Refining a minibinder against a pyridoxamine 5'-phosphate oxidase N-terminal domain-containing protein

The starting design is a 65-residue minibinder that rests mainly through its first and third helices on its target, a pyridoxamine 5'-phosphate oxidase N-terminal domain-containing protein. Every structure here is predicted, and every binding outcome is inferred from those structures without measurement.

Target sequence: MASWQEFEKEIPDLAARVVASMGKGRHKTMATLRADGSPRISGTEVEFKDGEVWIGSMPGAVKALDLRRDGRVAIHSPSDDPDDANPGAWSGDAKLSGRAVEVDDAAVLQAYGGPPGQEFHLFRIDVSEVVFTRVDEEGEHLVVDMWHEGRGRRVVRRK

Starting design: SFEIFRKALYLLSEFLKENPGKKLKEVTKKEFVDFISKKMGVSKAKAYYYLSIVQPDDNEGRLVQ

Predicted complex (target, then binder):
């Protein structure tokens, strides 16, 4: 696992595209694991701040209990489609996966959460895979710009 | 950004202060959605949408498990 900050220092332009894609809308899609290992899909906000990626939830939310049991997580940017008439103008989409780590540091909880005494869950996400997908300027290729911890950055073009 | 997440936490804290004696496990989604709708000036449908970002669980109509 790499921290978001470590990834961002290694590949700042890919990190910036991911942050921009995640910021296209309030509602991101998150995958977590149920107790039996089967997938769960949930909506979530994602905060990119202080070189980290953060997820929060209300107390006892099932998605937060999933992450406590097994921190494996994946997040996809808000859904949208390329315009058939101008697919090269599409802003692209992004996804990341890795491991969520629950925060128990009082100063961090105070900085990112609600008022004093209000219960909630806060997780930092460390990444193992980051992907940005776009259409090339000419509208001819799907461009997949990806990074994998231990394997580095790779760009694939598909027609 | 944590816009809705933080707002929801502050509204929940305010709701519990205005309803002393009510425990978090006793709060229903309906009453909290009505509170969000009032405080944020949004429709109940939009308040349900905002709540779904931070607590999507059914919980048989309760806010938390």
């Amino acid at each position: 696992m790499a921290s978001w900050q470590e990834f961002e220092k290694e590949i700042p332009d890919l990190a910036a595209r991911v942050v921009a894609s995640m910021g296209k809308g309030r509602h991101k899609t998150m995958a977590t694991l149920r107790a039996d290992g089967s997938p769960r899909i949930s909506g979530t906000e994602v905060e990119f701040k202080d070189g980290e990626v953060w997820i929060g939830s209300m107390p006892g939310a099932v998605k937060a209990l999933d992450l406590r049991r097994d921190g494996r997580v994946a997040i996809h940017s808000p859904s949208d489609d390329p315009d058939d008439a101008n697919p090269g103008a599409w802003s692209g989409d992004a996804k990341l996966s890795g491991r969520a780590v629950e925060v128990d540091d009082a100063a961090v909880l105070q900085a990112y959460g609600g008022p004093p005494g209000q219960e909630f869950h806060l997780f930092r996400i460390d990444v193992s895979e980051v992907v940005f997908t776009r259409v090339d300027e000419e509208g001819e290729h799907l461009v997949v710009d990806m990074w994998h911890e231990g394997r580095g950055r790779r760009v694939v073009r598909r027609k | 950004s944590f816009e809705i997440f933080r707002k929801a936490l502050y509204l929940l804290s305010e709701f519990l202060k205005e309803n002393p004696g009510k425990k978090l496990k006793e709060v229903t989604k309906k009453e909290f959605v009505d509170f969000i709708s009032k405080k944020m000036g949004v429709s109940k449908a939009k308040a349900y949408y905002y709540l779904s970002i931070v607590q999507p669980d059914d919980n048989e109509g309760r806010l938390v498990q």

The binder's first five residues make backbone hydrogen bonds along target residues Glu45 to Glu47, and its Glu3 forms a salt bridge with target Arg26. Its first helix continues along the target's Gly113 to Phe120 loop. Its third helix meets target Arg26 and His27, while nonpolar side chains from several parts of the binder gather around target Met58. All replacements are in the binder, and each mutant is built on and compared with the best design so far.

The p.Ile4Thr mutant is predicted to be less able to bind the target. Threonine trades isoleucine's packing against target Arg26 and Glu45 for hydrogen bonds to them, and several binder contacts with target Met58 disappear. Polar bonds seem a poor substitute for nonpolar bulk here.

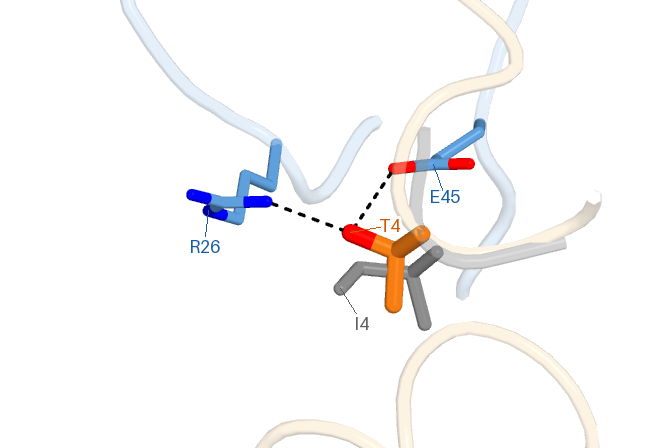
Position 4 in p.Ile4Thr beside target Arg26 and Glu45, with the old side chain gray, the new one orange and target residues blue. In every panel, a dashed line is a polar contact in that particular model; the text goes by what most predictions agree on, which may be fewer bonds.

The computed affinity of p.Glu3Trp + p.Arg6Phe + p.Leu9Arg comes out far behind. No reliable placement emerges. The replacements remove Glu3's salt bridge and the side chain with which Arg6 bonds to the backbone of target Ala111 to Gly113, and put a charge where Leu9 meets target Phe120. Any of these could be responsible.

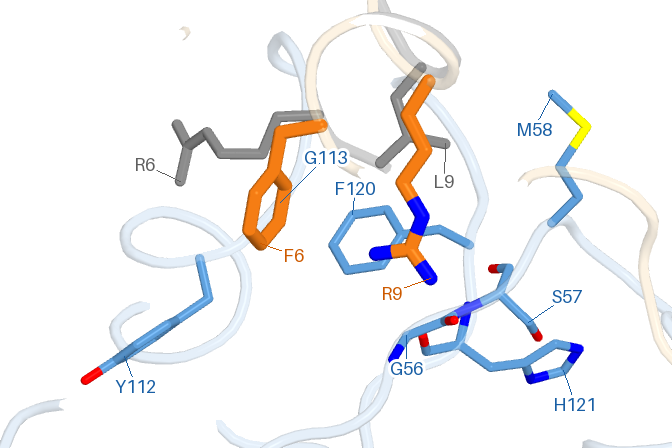
Replacements p.Arg6Phe + p.Leu9Arg near target Tyr112, Gly113 and Phe120, laid onto the earlier pose.

For p.Ile4Asp + p.Leu9Phe + p.Ile53Thr, the calculation gives weaker binding. The binder's Phe9 reaches target Met58 and Pro59, but its Asp4 finds no lasting partner and its Thr53 retains only the packing on target Glu45. The binder shifts and loses backbone bonds to target Val46 and Glu47.

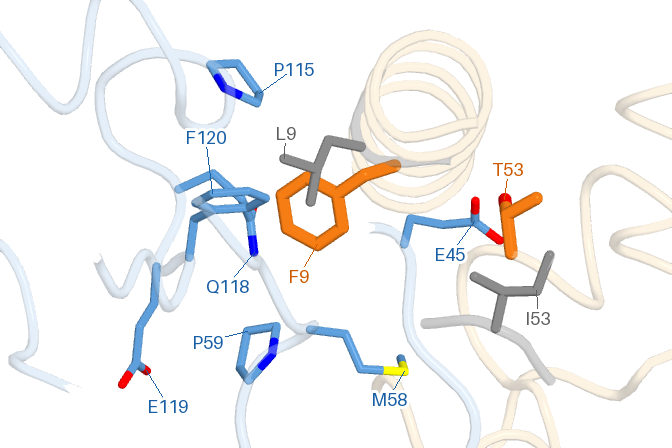
Replacements p.Leu9Phe + p.Ile53Thr with target Glu45, Met58, Pro59 and Phe120.

The expected effect of p.Phe2Ile + p.Ile53Val + p.Val64Leu is that binding gets much weaker. The model cannot settle on an arrangement. Smaller side chains replace both Phe2, which lies against target Trp54 and Leu122, and Ile53, which covers target Arg26 and His27, so lost packing is plausible. The binder's Val64 only grazes target Pro59 to begin with.

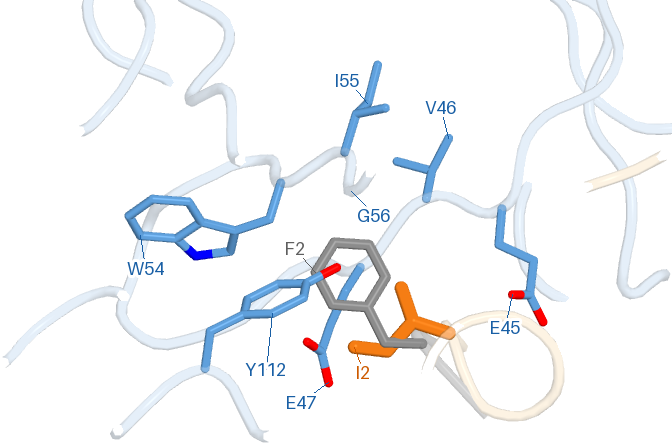
Replacement p.Phe2Ile near target Glu47, Trp54 and Ile55.

The modelled outcome of p.Ile53Leu is a gain in binding. Leucine keeps the packing on target Arg26, His27 and Thr44 and the backbone bond to target Lys63, while giving up target Glu45. The contacts do not explain the gain, though leucine generally suits a helix better than isoleucine. This becomes the best design so far.

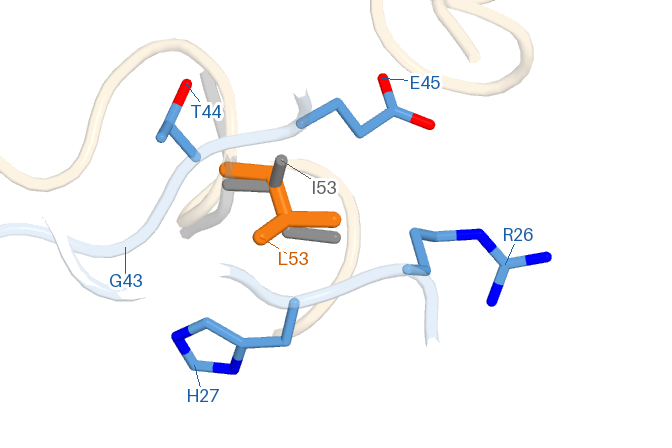
Replacement p.Ile53Leu among target Arg26, His27, Thr44 and Glu45.

With p.Pro56Asp, the predicted complex seems more tightly bound. Proline merely brushes target Lys63, and aspartate target Val62. Elsewhere, the binder's Ala8 and Leu9 gain contact with target Met58 as its Leu51 and Gln55 lose it, and its Phe2 reaches target Tyr112. Removing a rigid proline may let the binder settle differently. The replacement is carried forward.

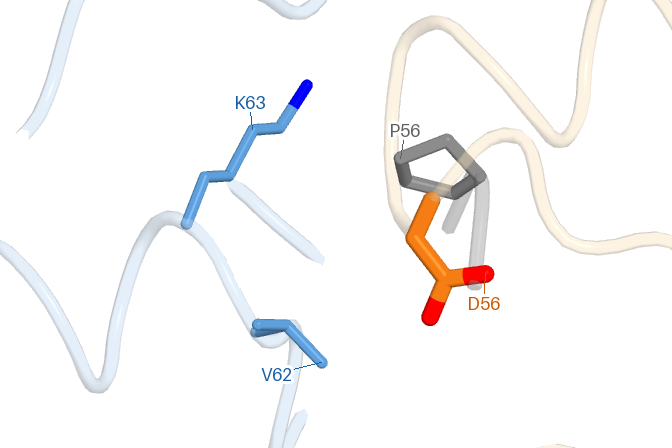
Replacement p.Pro56Asp near target Val62 and Lys63.

The p.Leu9Lys + p.Ser13Gly + p.Gln65Asn mutant is expected to bind the target less well. Lysine bonds to the backbone of target Gly113 but gives up target Met58 and Gln118, and glycine also lets go of Gln118. Binder position 65 stays peripheral. The binder's Arg6 exchanges its bonds to the target backbone for a salt bridge with target Glu47, so the first helix may be less well anchored.

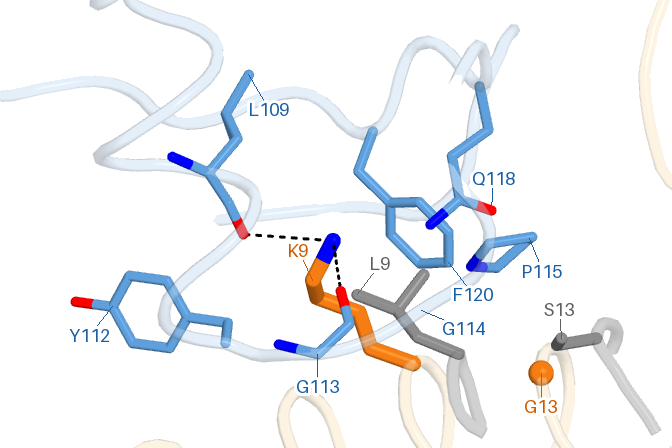
Replacements p.Leu9Lys + p.Ser13Gly beside target Gly113, Pro115, Gln118 and Phe120.

In predicted affinity, p.Ser13Lys + p.Tyr49Lys + p.Leu53Met falls behind the best design so far. The binder's Lys13 moves from target Gln118 to Pro115 and Pro116, its Lys49 lacks tyrosine's hydrogen bond to target His27, and its Met53 trades target Gly43 and Thr44 for Glu45. The binder's Arg6 also loses bonds and approaches the target's own Lys49, a like charge. No single cause stands out.

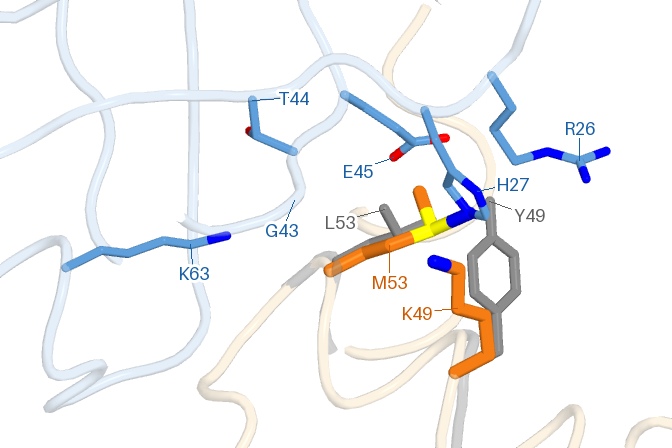
Replacements p.Tyr49Lys + p.Leu53Met near target Arg26, His27 and Glu45.

Computed for p.Phe2Ile + p.Ser13Arg + p.Leu53Val is far weaker binding, with no dependable pose. Isoleucine at binder position 2 and valine at 53 again appear together, which casts suspicion on these smaller, beta-branched residues without separating them. Arginine also replaces the compact serine beside target Gln118.

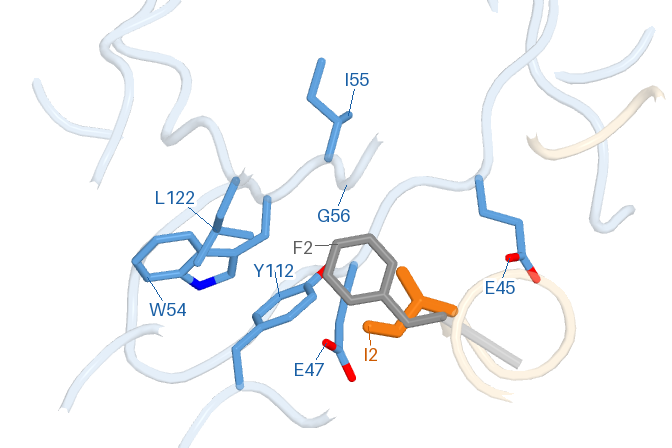
Replacement p.Phe2Ile near target Trp54, Tyr112 and Leu122.

The predicted effect of p.Phe5Tyr + p.Leu16Arg + p.Gln55His is that binding gets stronger. Tyrosine stays on target Gly56 and Ser57, leaves Phe120 and adds a hydrogen bond to the target's Tyr112 backbone. Where leucine has no lasting contact, arginine bonds to target Gln118 and forms a salt bridge with Glu119. Histidine extends the packing from target Ala61 to Met58 and Gly60. The credit cannot be divided, and all three are carried forward.

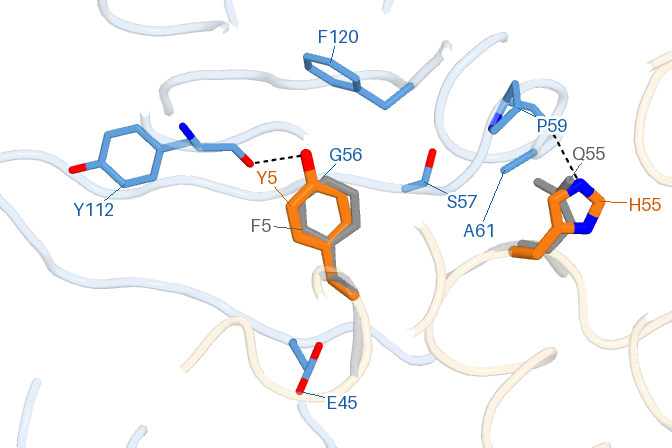
Replacements p.Phe5Tyr + p.Gln55His with target Gly56, Ser57, Ala61 and Tyr112.

The computed outcome of p.Phe2Leu + p.Lys25Glu + p.Leu63Phe is a loss of binding. The binder's Leu2 leaves the patch around target Trp54 for the Glu45 to Glu47 stretch, and its Phe63 adds target Pro59 to the contact with Met58. Binder position 25 has no regular target partner before or after.

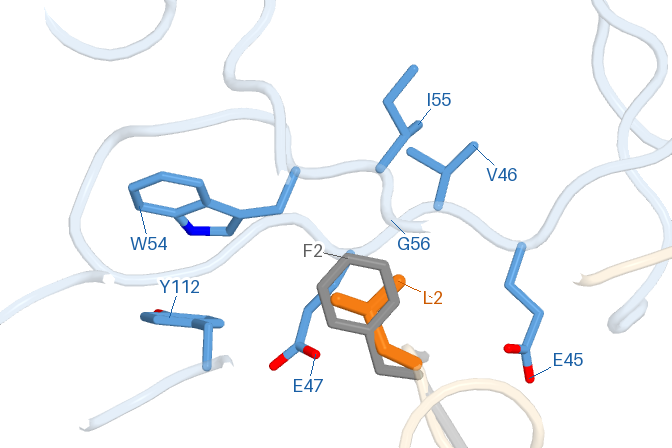
Replacement p.Phe2Leu near target Glu45, Glu47 and Trp54.

With p.Phe2Leu alone, the modelled complex seems about as tightly bound. Leucine again gives up target Trp54, Ile55, Tyr112 and Leu122, but keeps the backbone bond to target Glu47 and packs along that stretch. The aromatic ring is apparently dispensable, although with no gain the best design so far keeps it.

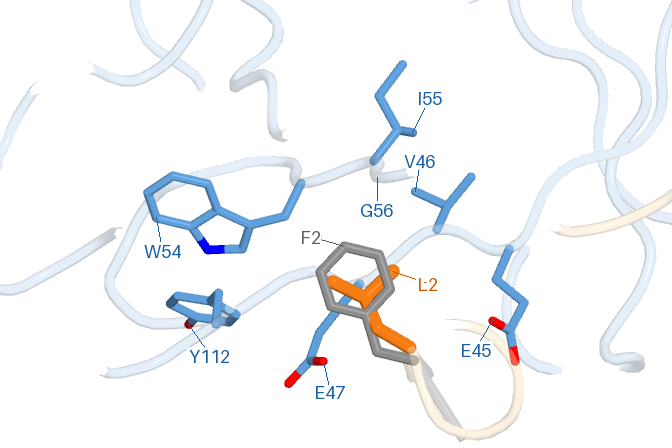
The lone replacement p.Phe2Leu with target Glu45, Val46, Glu47 and Trp54.

The p.Leu63Phe mutant is predicted to be far less able to bind the target. The ring touches target Met58 and Pro59, while the binder's Ser13 and Leu53 lose packing on target Gln118 and Glu45, respectively. Extra bulk may disturb the fit, but the contacts explain neither the size of the loss nor why the triple mutant containing this replacement suffers less.

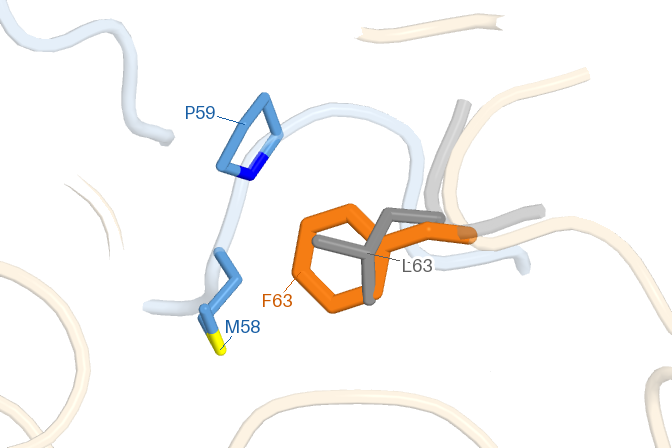
Replacement p.Leu63Phe beside target Met58 and Pro59.

The modelled affinity of p.Phe32Glu comes out far behind, and the binder has no trustworthy placement. Phenylalanine reaches from the second helix to target Met58. A charge probably fits badly in this nonpolar cluster and may also unsettle the binder's own core.

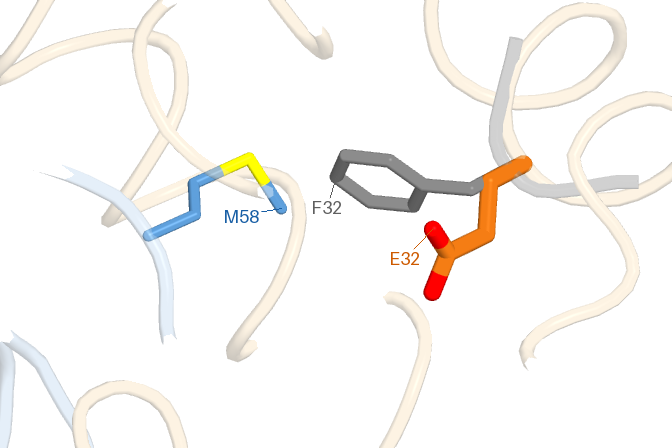
Replacement p.Phe32Glu near target Met58, laid onto the earlier pose.

For p.Asn59Gln, the prediction is weaker binding. Neither residue holds a contact with the target, yet the binder's Tyr5 switches its backbone partner from target Tyr112 to His121, and its Arg6 loses target Tyr112 and Gly113. The effect appears indirect, perhaps acting through the shape of the binder's loop.

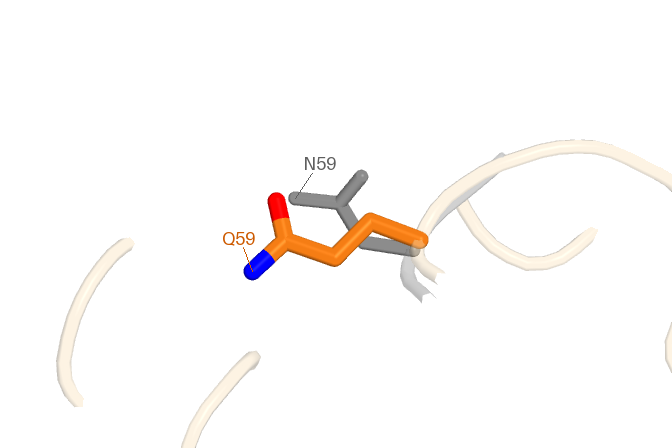
Replacement p.Asn59Gln, with no target residue near enough to draw.

The expected effect of p.Phe2Arg + p.Arg6Gly + p.Val64Lys is that binding gets much weaker. No convincing pose is found. Charges replace nonpolar side chains facing target Trp54 and Pro59, while glycine removes arginine's reach to target Ala111 and Gly113 and may loosen the helix. Their separate costs are unknown.

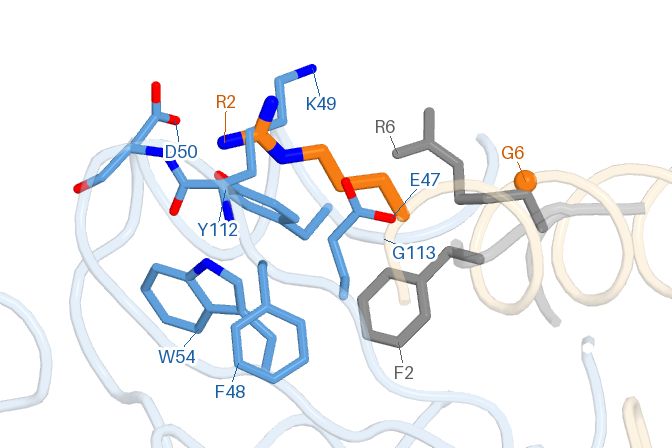
Replacements p.Phe2Arg + p.Arg6Gly near target Glu47, Trp54 and Tyr112, laid onto the earlier pose.

The predicted outcome of p.Ile4Ser is a large loss of binding. Serine hydrogen-bonds to target Glu45 but no longer packs against it or Arg26, and the binder's Tyr49 loses its bond to target His27. As with threonine, a hydroxyl seems unable to make up for isoleucine's nonpolar surface.

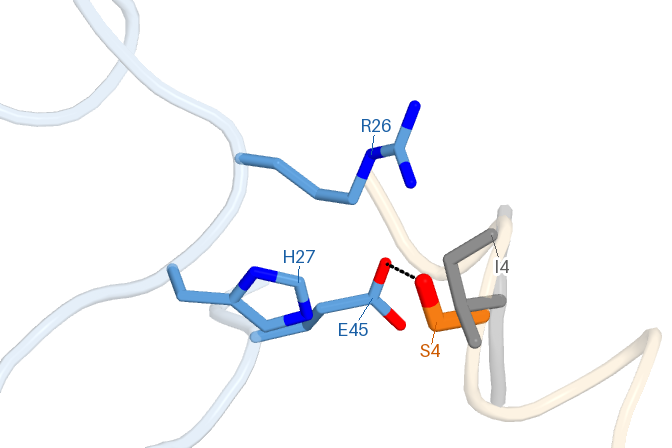
Replacement p.Ile4Ser beside target Arg26, His27 and Glu45.

With p.Leu12Thr, the computed complex seems much more loosely bound. Leucine spans target Met58, Pro59 and Gln118, whereas threonine reaches only Gln118, and the binder's Leu9 and Ser13 stop packing on that residue. The longer nonpolar side chain probably helps bridge the two target loops.

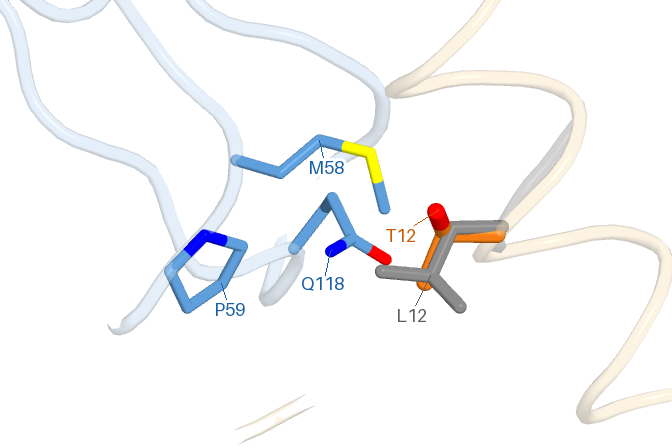
Replacement p.Leu12Thr with target Met58, Pro59 and Gln118.

The best design overall carries p.Phe5Tyr + p.Leu16Arg + p.Ile53Leu + p.Gln55His + p.Pro56Asp. It is predicted to bind far better than the starting design, and its interface is modelled with confidence.

Final design: SFEIYRKALYLLSEFRKENPGKKLKEVTKKEFVDFISKKMGVSKAKAYYYLSLVHDDDNEGRLVQ

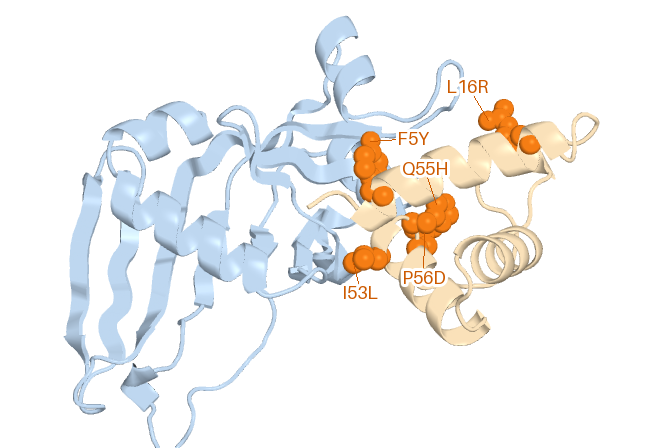
The final complex, with the target pale blue, the binder pale orange and the side chains that differ from the start as orange spheres.

For this target, the predictions favor a binder whose N-terminal backbone bonds along target Glu45 to Glu47, with phenylalanine or leucine at binder position 2. They favor nonpolar packing on target Arg26 from the binder's Ile4 and Leu53, and around target Met58 from its Leu12, Phe32 and Leu63. Aspartate is preferred to proline at binder position 56. The binder's Tyr5, Arg16 and His55 are favored as a set, offering polar groups to the target's backbone and Glu119. Its Arg6 and Leu9 look worth keeping against the target's Ala111 to Phe120 stretch, though neither is tested alone.

The predictions disfavor small polar residues at binder positions 4 and 12, a negative charge at 32, an aromatic ring at 63 and glutamine in place of Asn59. A new hydrogen bond or extra contact is not expected to pay when it costs the nonpolar fit around it.